# Designing a minibinder against the ferredoxin reductase component of 3-ketosteroid-9-alpha-monooxygenase

Target sequence, from Actinomycetes and possibly a single domain of the protein: MVVQLDGETHTVSWPRHAKLLDVLLDRGLDAPFSCREGHCGACACTLRRGKVNMEVNDVLEQQDLDEGLILACQSRPETDSVEVTYDE

Starting binder, 92 residues long: GNPLREIARDIRFYRDFKPARLFLWRLKGLVRRKQEGVPEEELLREGKRYARAIKKRMPARERRELFERIRGKRREFFSESFYREVEEEVYQ

Structure prediction before any mutation:
């Protein structure tokens, strides 16, 4: 997968069973978060390519989803190619 | 007032402006961490980082308006120096 964070682009491996936030933090990337439970929104980022599943989403409304927003702490990949950005 | 409720109202106000909503969600996260006991100095670094991110995504007028809203509600959960330093990142 590809992730844009703080103006830099990173390519990381994202296994199907892993949450996006965990992958980024394990790689040493300084991804934003707070609750890690799907209800605060601090981990929100924009999905540019691919598809994800969110386990819990108590904060993003349909308009947010239509704009490509996802919760990194709750997202697992559905596709082999995924791109996200924190800069949009 | 309750800062989490005030931030939630601001998020609804910016329903049509994604960069403001992202900043406000991140700010809400900092408030939660302060309530959980994280030192304000540690949170300040992240606040400045989030302020720098919106500088590239928001026109200057919208940044000032957003921060004026935040200032009007901030006195109860962060120090004045916190708001001043985060705000300085937004202006320059």
């Amino acid at each position: 997968m590809v992730v844009q964070l703080d103006g830099e682009t990173h390519t990381v491996s994202w296994p199907r069973h892993a949450k996006l936030l965990d992958v980024l933090l394990d790689r040493g990337l300084d991804a934003p978060f707070s609750c890690r439970e799907g209800h605060c929104g601090a981990c929100a980022c924009t999905l540019r390519r691919g598809k994800v599943n969110m386990e819990v989403n108590d904060v993003l409304e349909q308009q947010d989803l239509d704009e490509g927003l996802i919760l990194a702490c709750q997202s697992r990949p559905e596709t082999d190619s995924v791109e996200v950005t924190y800069d949009e | 007032g309750n800062p989490l409720r005030e931030i939630a109202r601001d998020i609804r106000f910016y329903r049509d402006f994604k960069p403001a909503r992202l900043f406000l969600w991140r700010l809400k996260g900092l408030v939660r961490r302060k309530q959980e006991g994280v030192p304000e100095e540690e949170l300040l670094r992240e606040g400045k980082r989030y302020a720098r991110a919106i500088k590239k995504r928001m026109p200057a007028r919208e940044r000032r308006e957003l921060f004026e809203r935040i200032r009007g509600k901030r006195r109860e959960f962060f120090s004045e120096s916190f708001y001043r330093e985060v705000e300085e990142e937004v202006y320059q």

The site on the target has a largely nonpolar patch formed by Gly41, Ala44, Val59, Leu60 and Leu69, and a loop running through Pro32, Ser34 and Cys40. Around these lie acidic residues, including Asp6, Asp30, Asp64, Glu67 and Asp87. The starting binder lays helix 2 across the patch, while helix 3 reaches Asp6, Asp30, Pro32 and Asp87. All structures and outcomes described here are computed predictions, and none is a laboratory measurement.

## The rim of the site

What happens when the starting binder receives Lys18Ser, in helix 2?

Predicted binding is weaker. The binder's Lys18 lies against the target's Thr46 and Leu69 and forms hydrogen bonds to Thr46 and the backbone of Glu67. With serine there, the binder adopts a different pose, and position 18 meets the target's Cys40 and Ala42 instead. Lysine's long chain and terminal amine probably help set the binder's orientation, and serine is too short to do the same. The starting binder remains the best design so far.

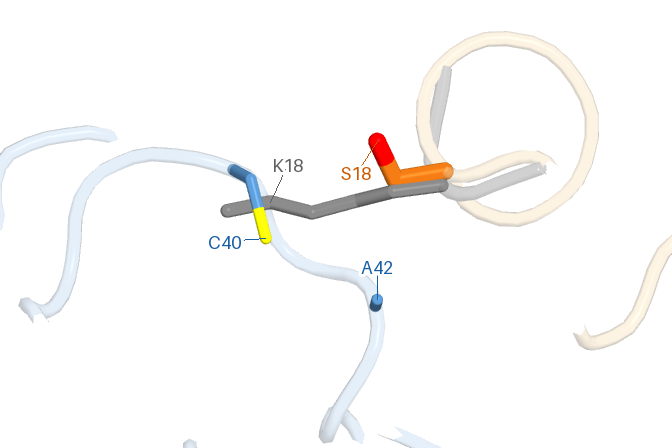
Lys18Ser near the target's Cys40 and Ala42, with the old binder laid onto the new pose, the old side chain in gray, the new one in orange and target residues in blue. Throughout, dashed lines are the polar contacts of just the one model drawn; some don't hold up in repeat predictions, and the text doesn't count them.

How does the binder fare with Leu4Phe/Ala53Phe, in helices 1 and 3?

This pair makes predicted binding stronger. Ala53 has no lasting contact with the target, whereas the larger Phe53 reaches the target's Asp87 and rests against it. Position 4 has no stable contact with either side chain. Elsewhere, the binder's Arg26 trades a hydrogen bond to the backbone of the target's Ala44 for one to the backbone of Tyr86, and the binder's Asp16 loses its bond to Gln63.

Filling space beside Asp87 is a plausible source of the gain, but the replacements arrive together, so neither can take the credit. Both are carried forward.

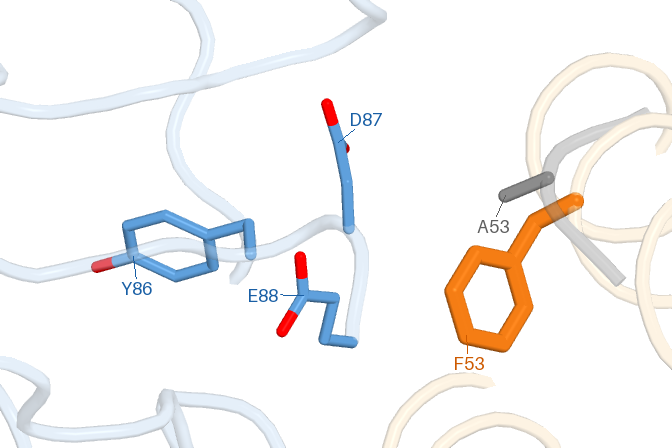
Ala53Phe with the target's Tyr86, Asp87 and Glu88.

What is the effect of Glu46Asn, in helix 3?

Again, predicted binding is stronger. The binder's Glu46 puts a negative charge close to the target's Asp30, which is also negative. Asparagine is shorter and neutral, and only grazes Asp30, so the likely benefit is relief from repulsion. Meanwhile, the binder's Arg32 moves from the target's Ser34 and Cys40 to Cys35. Asn46 becomes part of the best design so far.

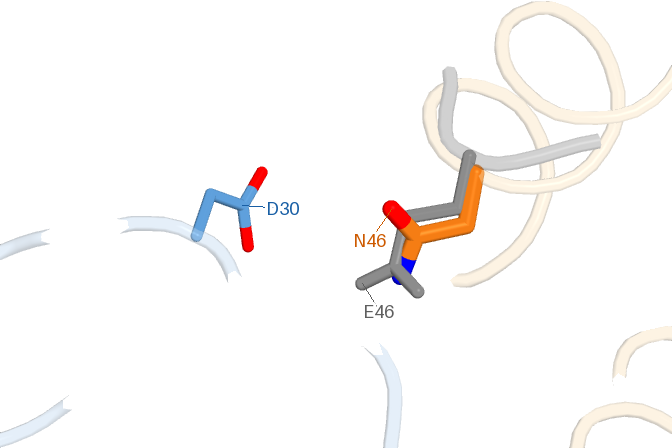
Glu46Asn beside the target's Asp30.

Does it matter which positive side chain sits farther along helix 3, as in Arg57Lys?

Predicted binding is essentially unchanged. The binder's Arg57 both lies against the target's Asp87 and donates a hydrogen bond to its backbone. Lysine keeps the bond but gives up the packing, and the binder's Lys18 also stops resting on the target's Thr46. Either long, positive donor seems to serve here. The best design so far keeps its arginine.

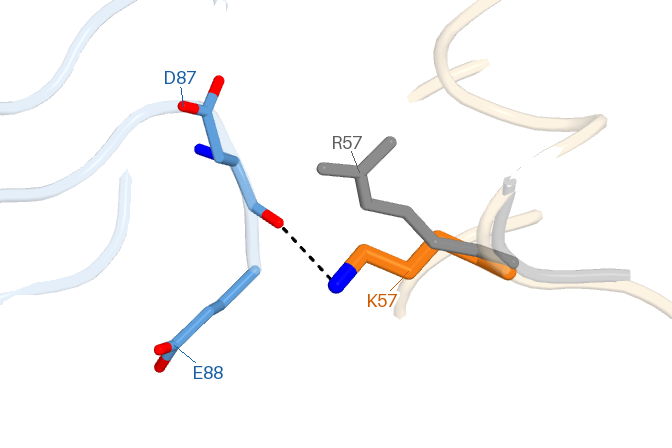
Arg57Lys with the target's Asp87 and Glu88.

What follows from Ile11Val/Lys28Phe/Tyr50Phe/Arg57Lys, spread over all three helices?

The combination gives stronger predicted binding. Position 11 stays out of steady contact with the target. Lys28 touches the target's Cys40 and bonds to its backbone, and Phe28 does neither, but the binder's Phe4 now settles against Cys40. Phe50 lies on the target's Pro32 just as Tyr50 does, suggesting that the ring suffices without its hydroxyl. Lys57 retains the bond to the backbone of Asp87.

Other contacts disappear: the binder's Lys18 no longer packs against the target's Thr46, Trp25 leaves Asp64, and Arg32 loses a hydrogen bond to Ser34. The new Phe4 contact may help offset these losses, though no replacement can be singled out, and Arg57Lys makes little difference alone. All four enter the best design so far.

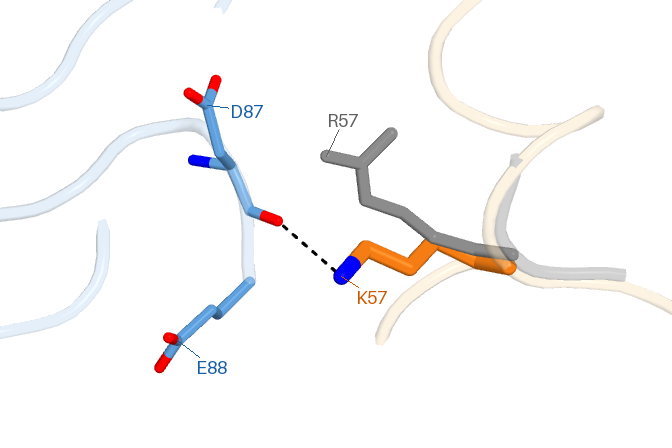
Arg57Lys, one of the replacements in this design, with the target's Asp87 and Glu88.

## Helix 2 and the nonpolar patch

How does Trp25Phe/Arg32Leu/Arg49Lys/Lys57Arg compare with the best design so far?

Its predicted binding is much weaker. The binder's Trp25 spans the target's Gly41, Ala44, Val59, Leu60 and Leu69, while the smaller Phe25 no longer reaches Ala44 or Leu69. Leu32 touches Cys40, giving up arginine's contact with Cys35 and its salt bridge to Glu37. Lys49 preserves the salt bridges to Asp6 and Asp30 but stops packing against Asp30, and Arg57 regains its packing on Asp87.

The binder's Phe28 also takes the place of Phe4 on the target's Cys40, and Lys18 rests on the target's Thr46 again. Several losses could contribute, and this design cannot separate them. It is not kept.

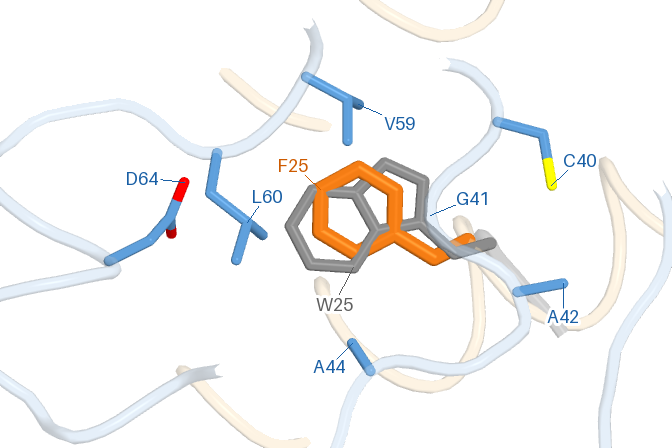
Trp25Phe among the target's Gly41, Ala44, Val59 and Leu60.

What does Trp25Phe do by itself?

Even alone, it leaves predicted binding much weaker. Phe25 again covers the target's Gly41, Val59 and Leu60 but misses Ala44 and Leu69, and a new contact between the binder's Arg32 and the target's Ser34 does not make up for it. The patch appears to need the breadth of tryptophan's fused rings. This replacement could account for much of the previous design's decline, and Trp25 stays.

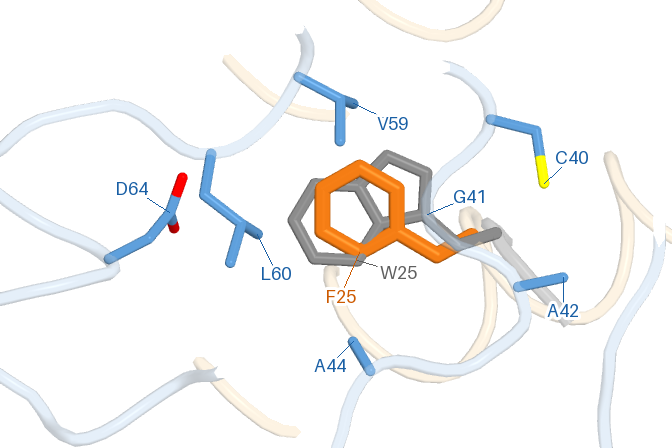
Trp25Phe alone, with the target's Gly41, Ala44, Val59 and Leu60.

What comes of Leu22Val/Gly29Pro/Arg32Tyr/Asn46Asp?

Predicted binding falls far below that of the best design so far, and the binder cannot be placed reliably on the target. Only the old contacts can therefore guide an explanation. Leu22 rests on the target's Ala44 and Leu69, which the shorter valine may not reach. Gly29 forms a backbone hydrogen bond to Ser34, and proline, which lacks an amide hydrogen, tends to distort a helix. Tyr32 cannot form arginine's salt bridge to Glu37, and Asp46 returns a negative charge to the vicinity of the target's Asp30. Any of these could be costly, and none is retained.

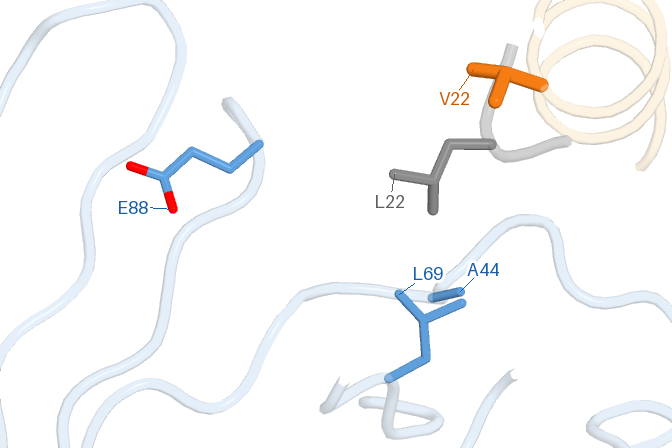
Leu22Val near the target's Ala44, Leu69 and Glu88, with the variant laid onto the earlier design's pose.

## Helix 1 and the contact face of helix 2

What happens with Arg12Lys/Phe13Lys, a pair of neighbors in helix 1?

The result is weaker predicted binding, and the pair is set aside. Neither position touches the target consistently, before or after the change. However, the binder's Phe4 loses its contact with the target's Cys40. A shift in how helix 1 sits is possible, but the contacts offer no direct explanation.

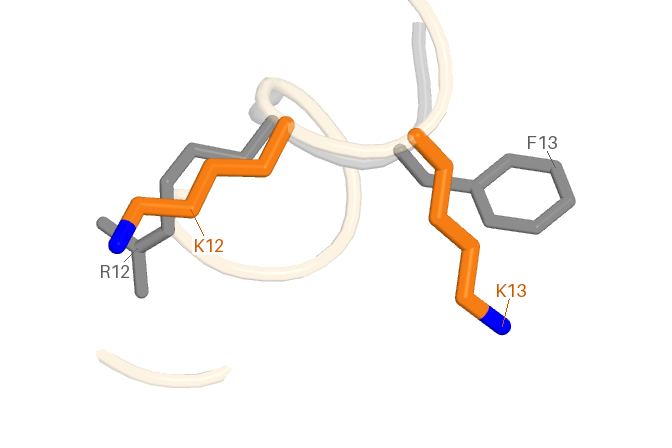
Arg12Lys/Phe13Lys, with no target residue close enough to be drawn.

How does the binder respond to Leu22Arg/Phe53Ala?

Predicted binding becomes much weaker, with no trustworthy pose. Arginine brings a long, charged side chain to where Leu22 meets the target's nonpolar Ala44 and Leu69. Alanine removes the ring that Phe53 lays against Asp87. Both changes plausibly hurt, although their shares are unknown. Leu22 and Phe53 remain in place.

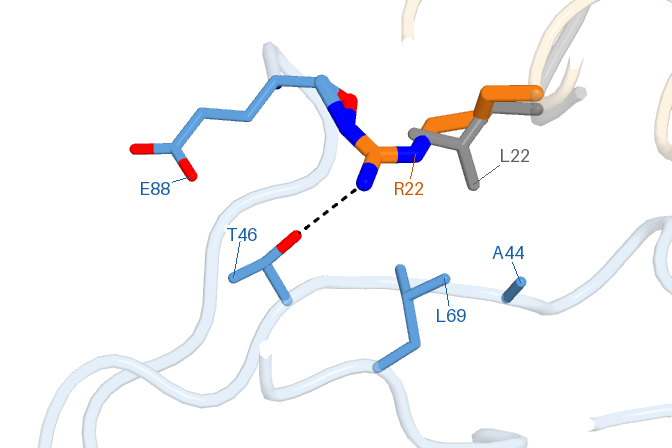
Leu22Arg with the target's Ala44, Thr46, Leu69 and Glu88.

What if Phe4Leu restores the original residue in helix 1?

This single replacement makes predicted binding much weaker. The binder's Phe4 lies against the target's Cys40, whereas Leu4 finds no steady partner. The effects spread: the binder's Arg26 leaves Pro32, Gly29 loses its bond to Ser34, and Arg49 stops packing against Asp30. New contacts from the binder's Arg49 to Leu5 and from Arg52 to Asp6 do not compensate.

Although Phe4 has no lasting target contact when first introduced, it matters in the best design so far, perhaps by helping to seat the binder against the target's loop. It is retained.

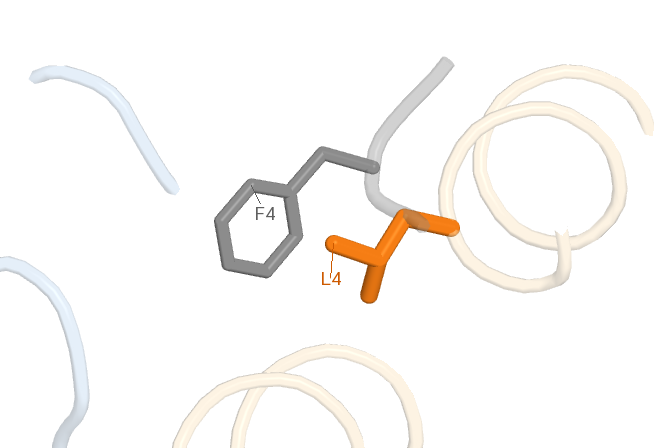
Phe4Leu, with the old binder laid onto the new pose and no target residue near enough to be drawn.

What is the outcome of Leu22Phe/Arg45Val/Asn46Thr/Lys57Arg?

Here predicted binding is much weaker, and no dependable pose emerges. Phe22 adds bulk where leucine meets the target's Ala44 and Leu69. Val45 cannot form the salt bridge that the binder's Arg45 makes with Asp30, and next to it a threonine replaces the asparagine that brushes the same aspartate. Valine and threonine both branch near the backbone, which may also unsettle helix 3. Position 57 seems a less likely cause, given the earlier exchange there. The design is dropped with the cause unresolved.

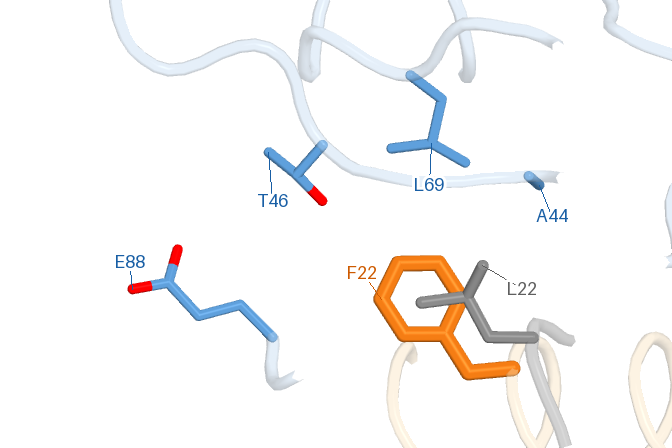
Leu22Phe with the target's Ala44, Thr46, Leu69 and Glu88.

How does Phe4Tyr/Leu22Phe perform?

Predicted binding is weaker than for the best design so far. Tyr4 keeps the contact with the target's Cys40 and adds a hydrogen bond to Ser34. Phe22 keeps Ala44 and Leu69 and also reaches Cys45. However, the binder's Lys18 loses its bond to the backbone of Glu67, possibly because the larger ring sits one helical turn away.

Added contacts thus need not improve a design. Phe22 can be accommodated in a pose, but its effect cannot be separated from that of Tyr4, and neither is carried forward.

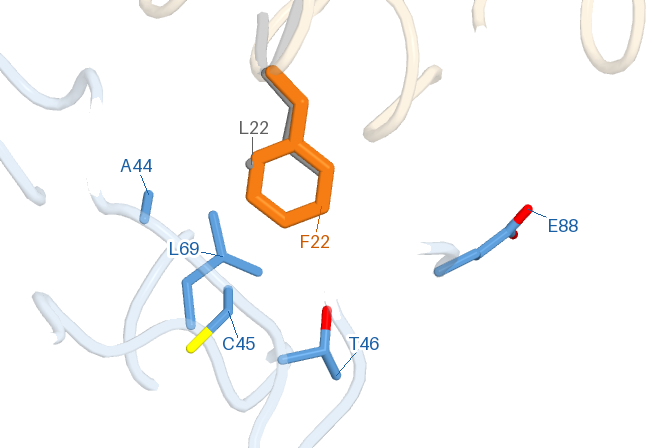
Leu22Phe among the target's Ala44, Cys45, Thr46, Leu69 and Glu88.

What do the aromatic replacements Lys18Phe/Arg26Phe do in helix 2?

They yield much weaker predicted binding, and the binder's placement becomes uncertain. In the best design so far, Lys18 bonds to the target's Thr46 and the backbones of Glu67 and Glu88. Arg26 lies on Pro32 and bonds to the backbones of Ala44 and Tyr86. Phenylalanine's side chain can donate none of these hydrogen bonds, which probably explains the decline, though the two positions are not separated here. Both positive residues stay.

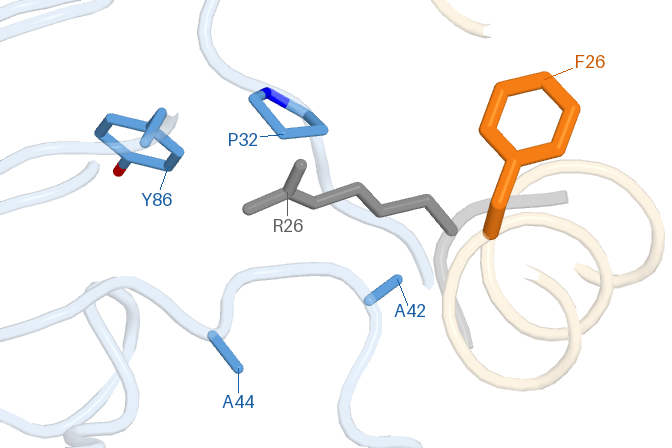
Arg26Phe near the target's Pro32, Ala42, Ala44 and Tyr86, with the variant laid onto the earlier design's pose.

What does Arg12Lys do on its own?

Predicted binding is much weaker, a larger decline than when Phe13Lys accompanies it. The charge is preserved, and neither side chain stays in touch with the target. Once more the binder's Phe4 comes away from the target's Cys40. Arg12 may support the binder's own structure, but the contacts do not explain the size of the effect. The arginine is kept.

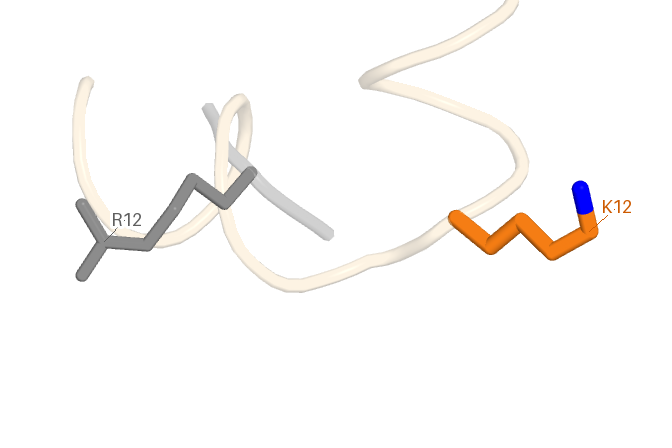
Arg12Lys, with the old binder laid onto the new pose and no target residue within drawing range.

## The surface from Asp6 to Ser34

What results from Arg33Leu/Arg49Leu, in helices 2 and 3?

This design has much weaker predicted binding and no reliable pose. The binder's Arg33 lies along the target's Phe33 and Ser34. Arg49 forms salt bridges with Asp6 and Asp30 and a hydrogen bond to the backbone of Asp30. Leucine is shorter and uncharged, so it could not maintain those polar interactions. The loss at position 49 is a reasonable suspect, but position 33 may contribute too. Neither replacement is adopted.

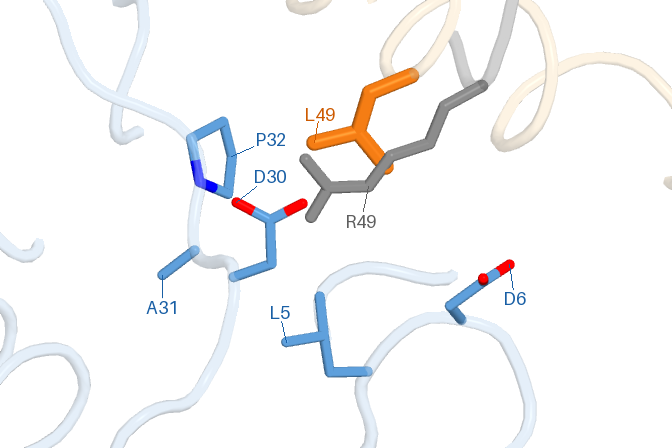
Arg49Leu with the target's Leu5, Asp6, Asp30, Ala31 and Pro32.

## The assembled interface

The best design overall carries Leu4Phe/Ile11Val/Lys28Phe/Glu46Asn/Tyr50Phe/Ala53Phe/Arg57Lys. Its predicted binding is much stronger than that of the starting binder, and its interface is modelled with confidence.

Its sequence: GNPFREIARDVRFYRDFKPARLFLWRLFGLVRRKQEGVPEEELLRNGKRFARFIKKKMPARERRELFERIRGKRREFFSESFYREVEEEVYQ

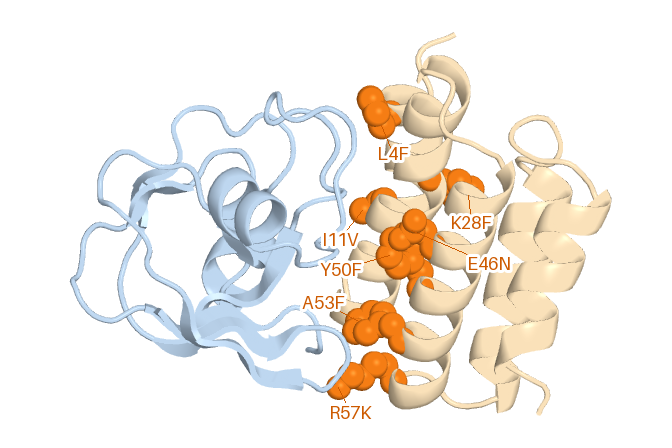
The whole final complex, with the target in pale blue, the binder in pale orange and the side chains that differ from the start as orange spheres.

For the target's nonpolar patch, the predictions favor a broad tryptophan at binder position 25, and they favor phenylalanine at position 4 against Cys40. Single replacements support both choices. Leucine at 22, glycine at 29 and phenylalanine at 50 and 53 complete the fit, although the evidence for these comes from combined changes.

Around the rim, the predictions favor long, positive side chains: Lys18 toward the target's Thr46 and Glu67, Arg26 toward the backbones of Ala44 and Tyr86, and Arg45 and Arg49 toward the acidic surface of Asp6 and Asp30. The binder's Arg21 and Arg32 add salt bridges, and either lysine or arginine serves at 57. Binder position 46 does better with neutral asparagine than with glutamate.

The predictions argue against a negative charge beside the target's Asp30, smaller side chains at binder positions 4, 18 or 25, and combinations that swap the rim's hydrogen-bond donors for nonpolar residues. They also favor keeping Arg12, even though it makes no steady contact with the target.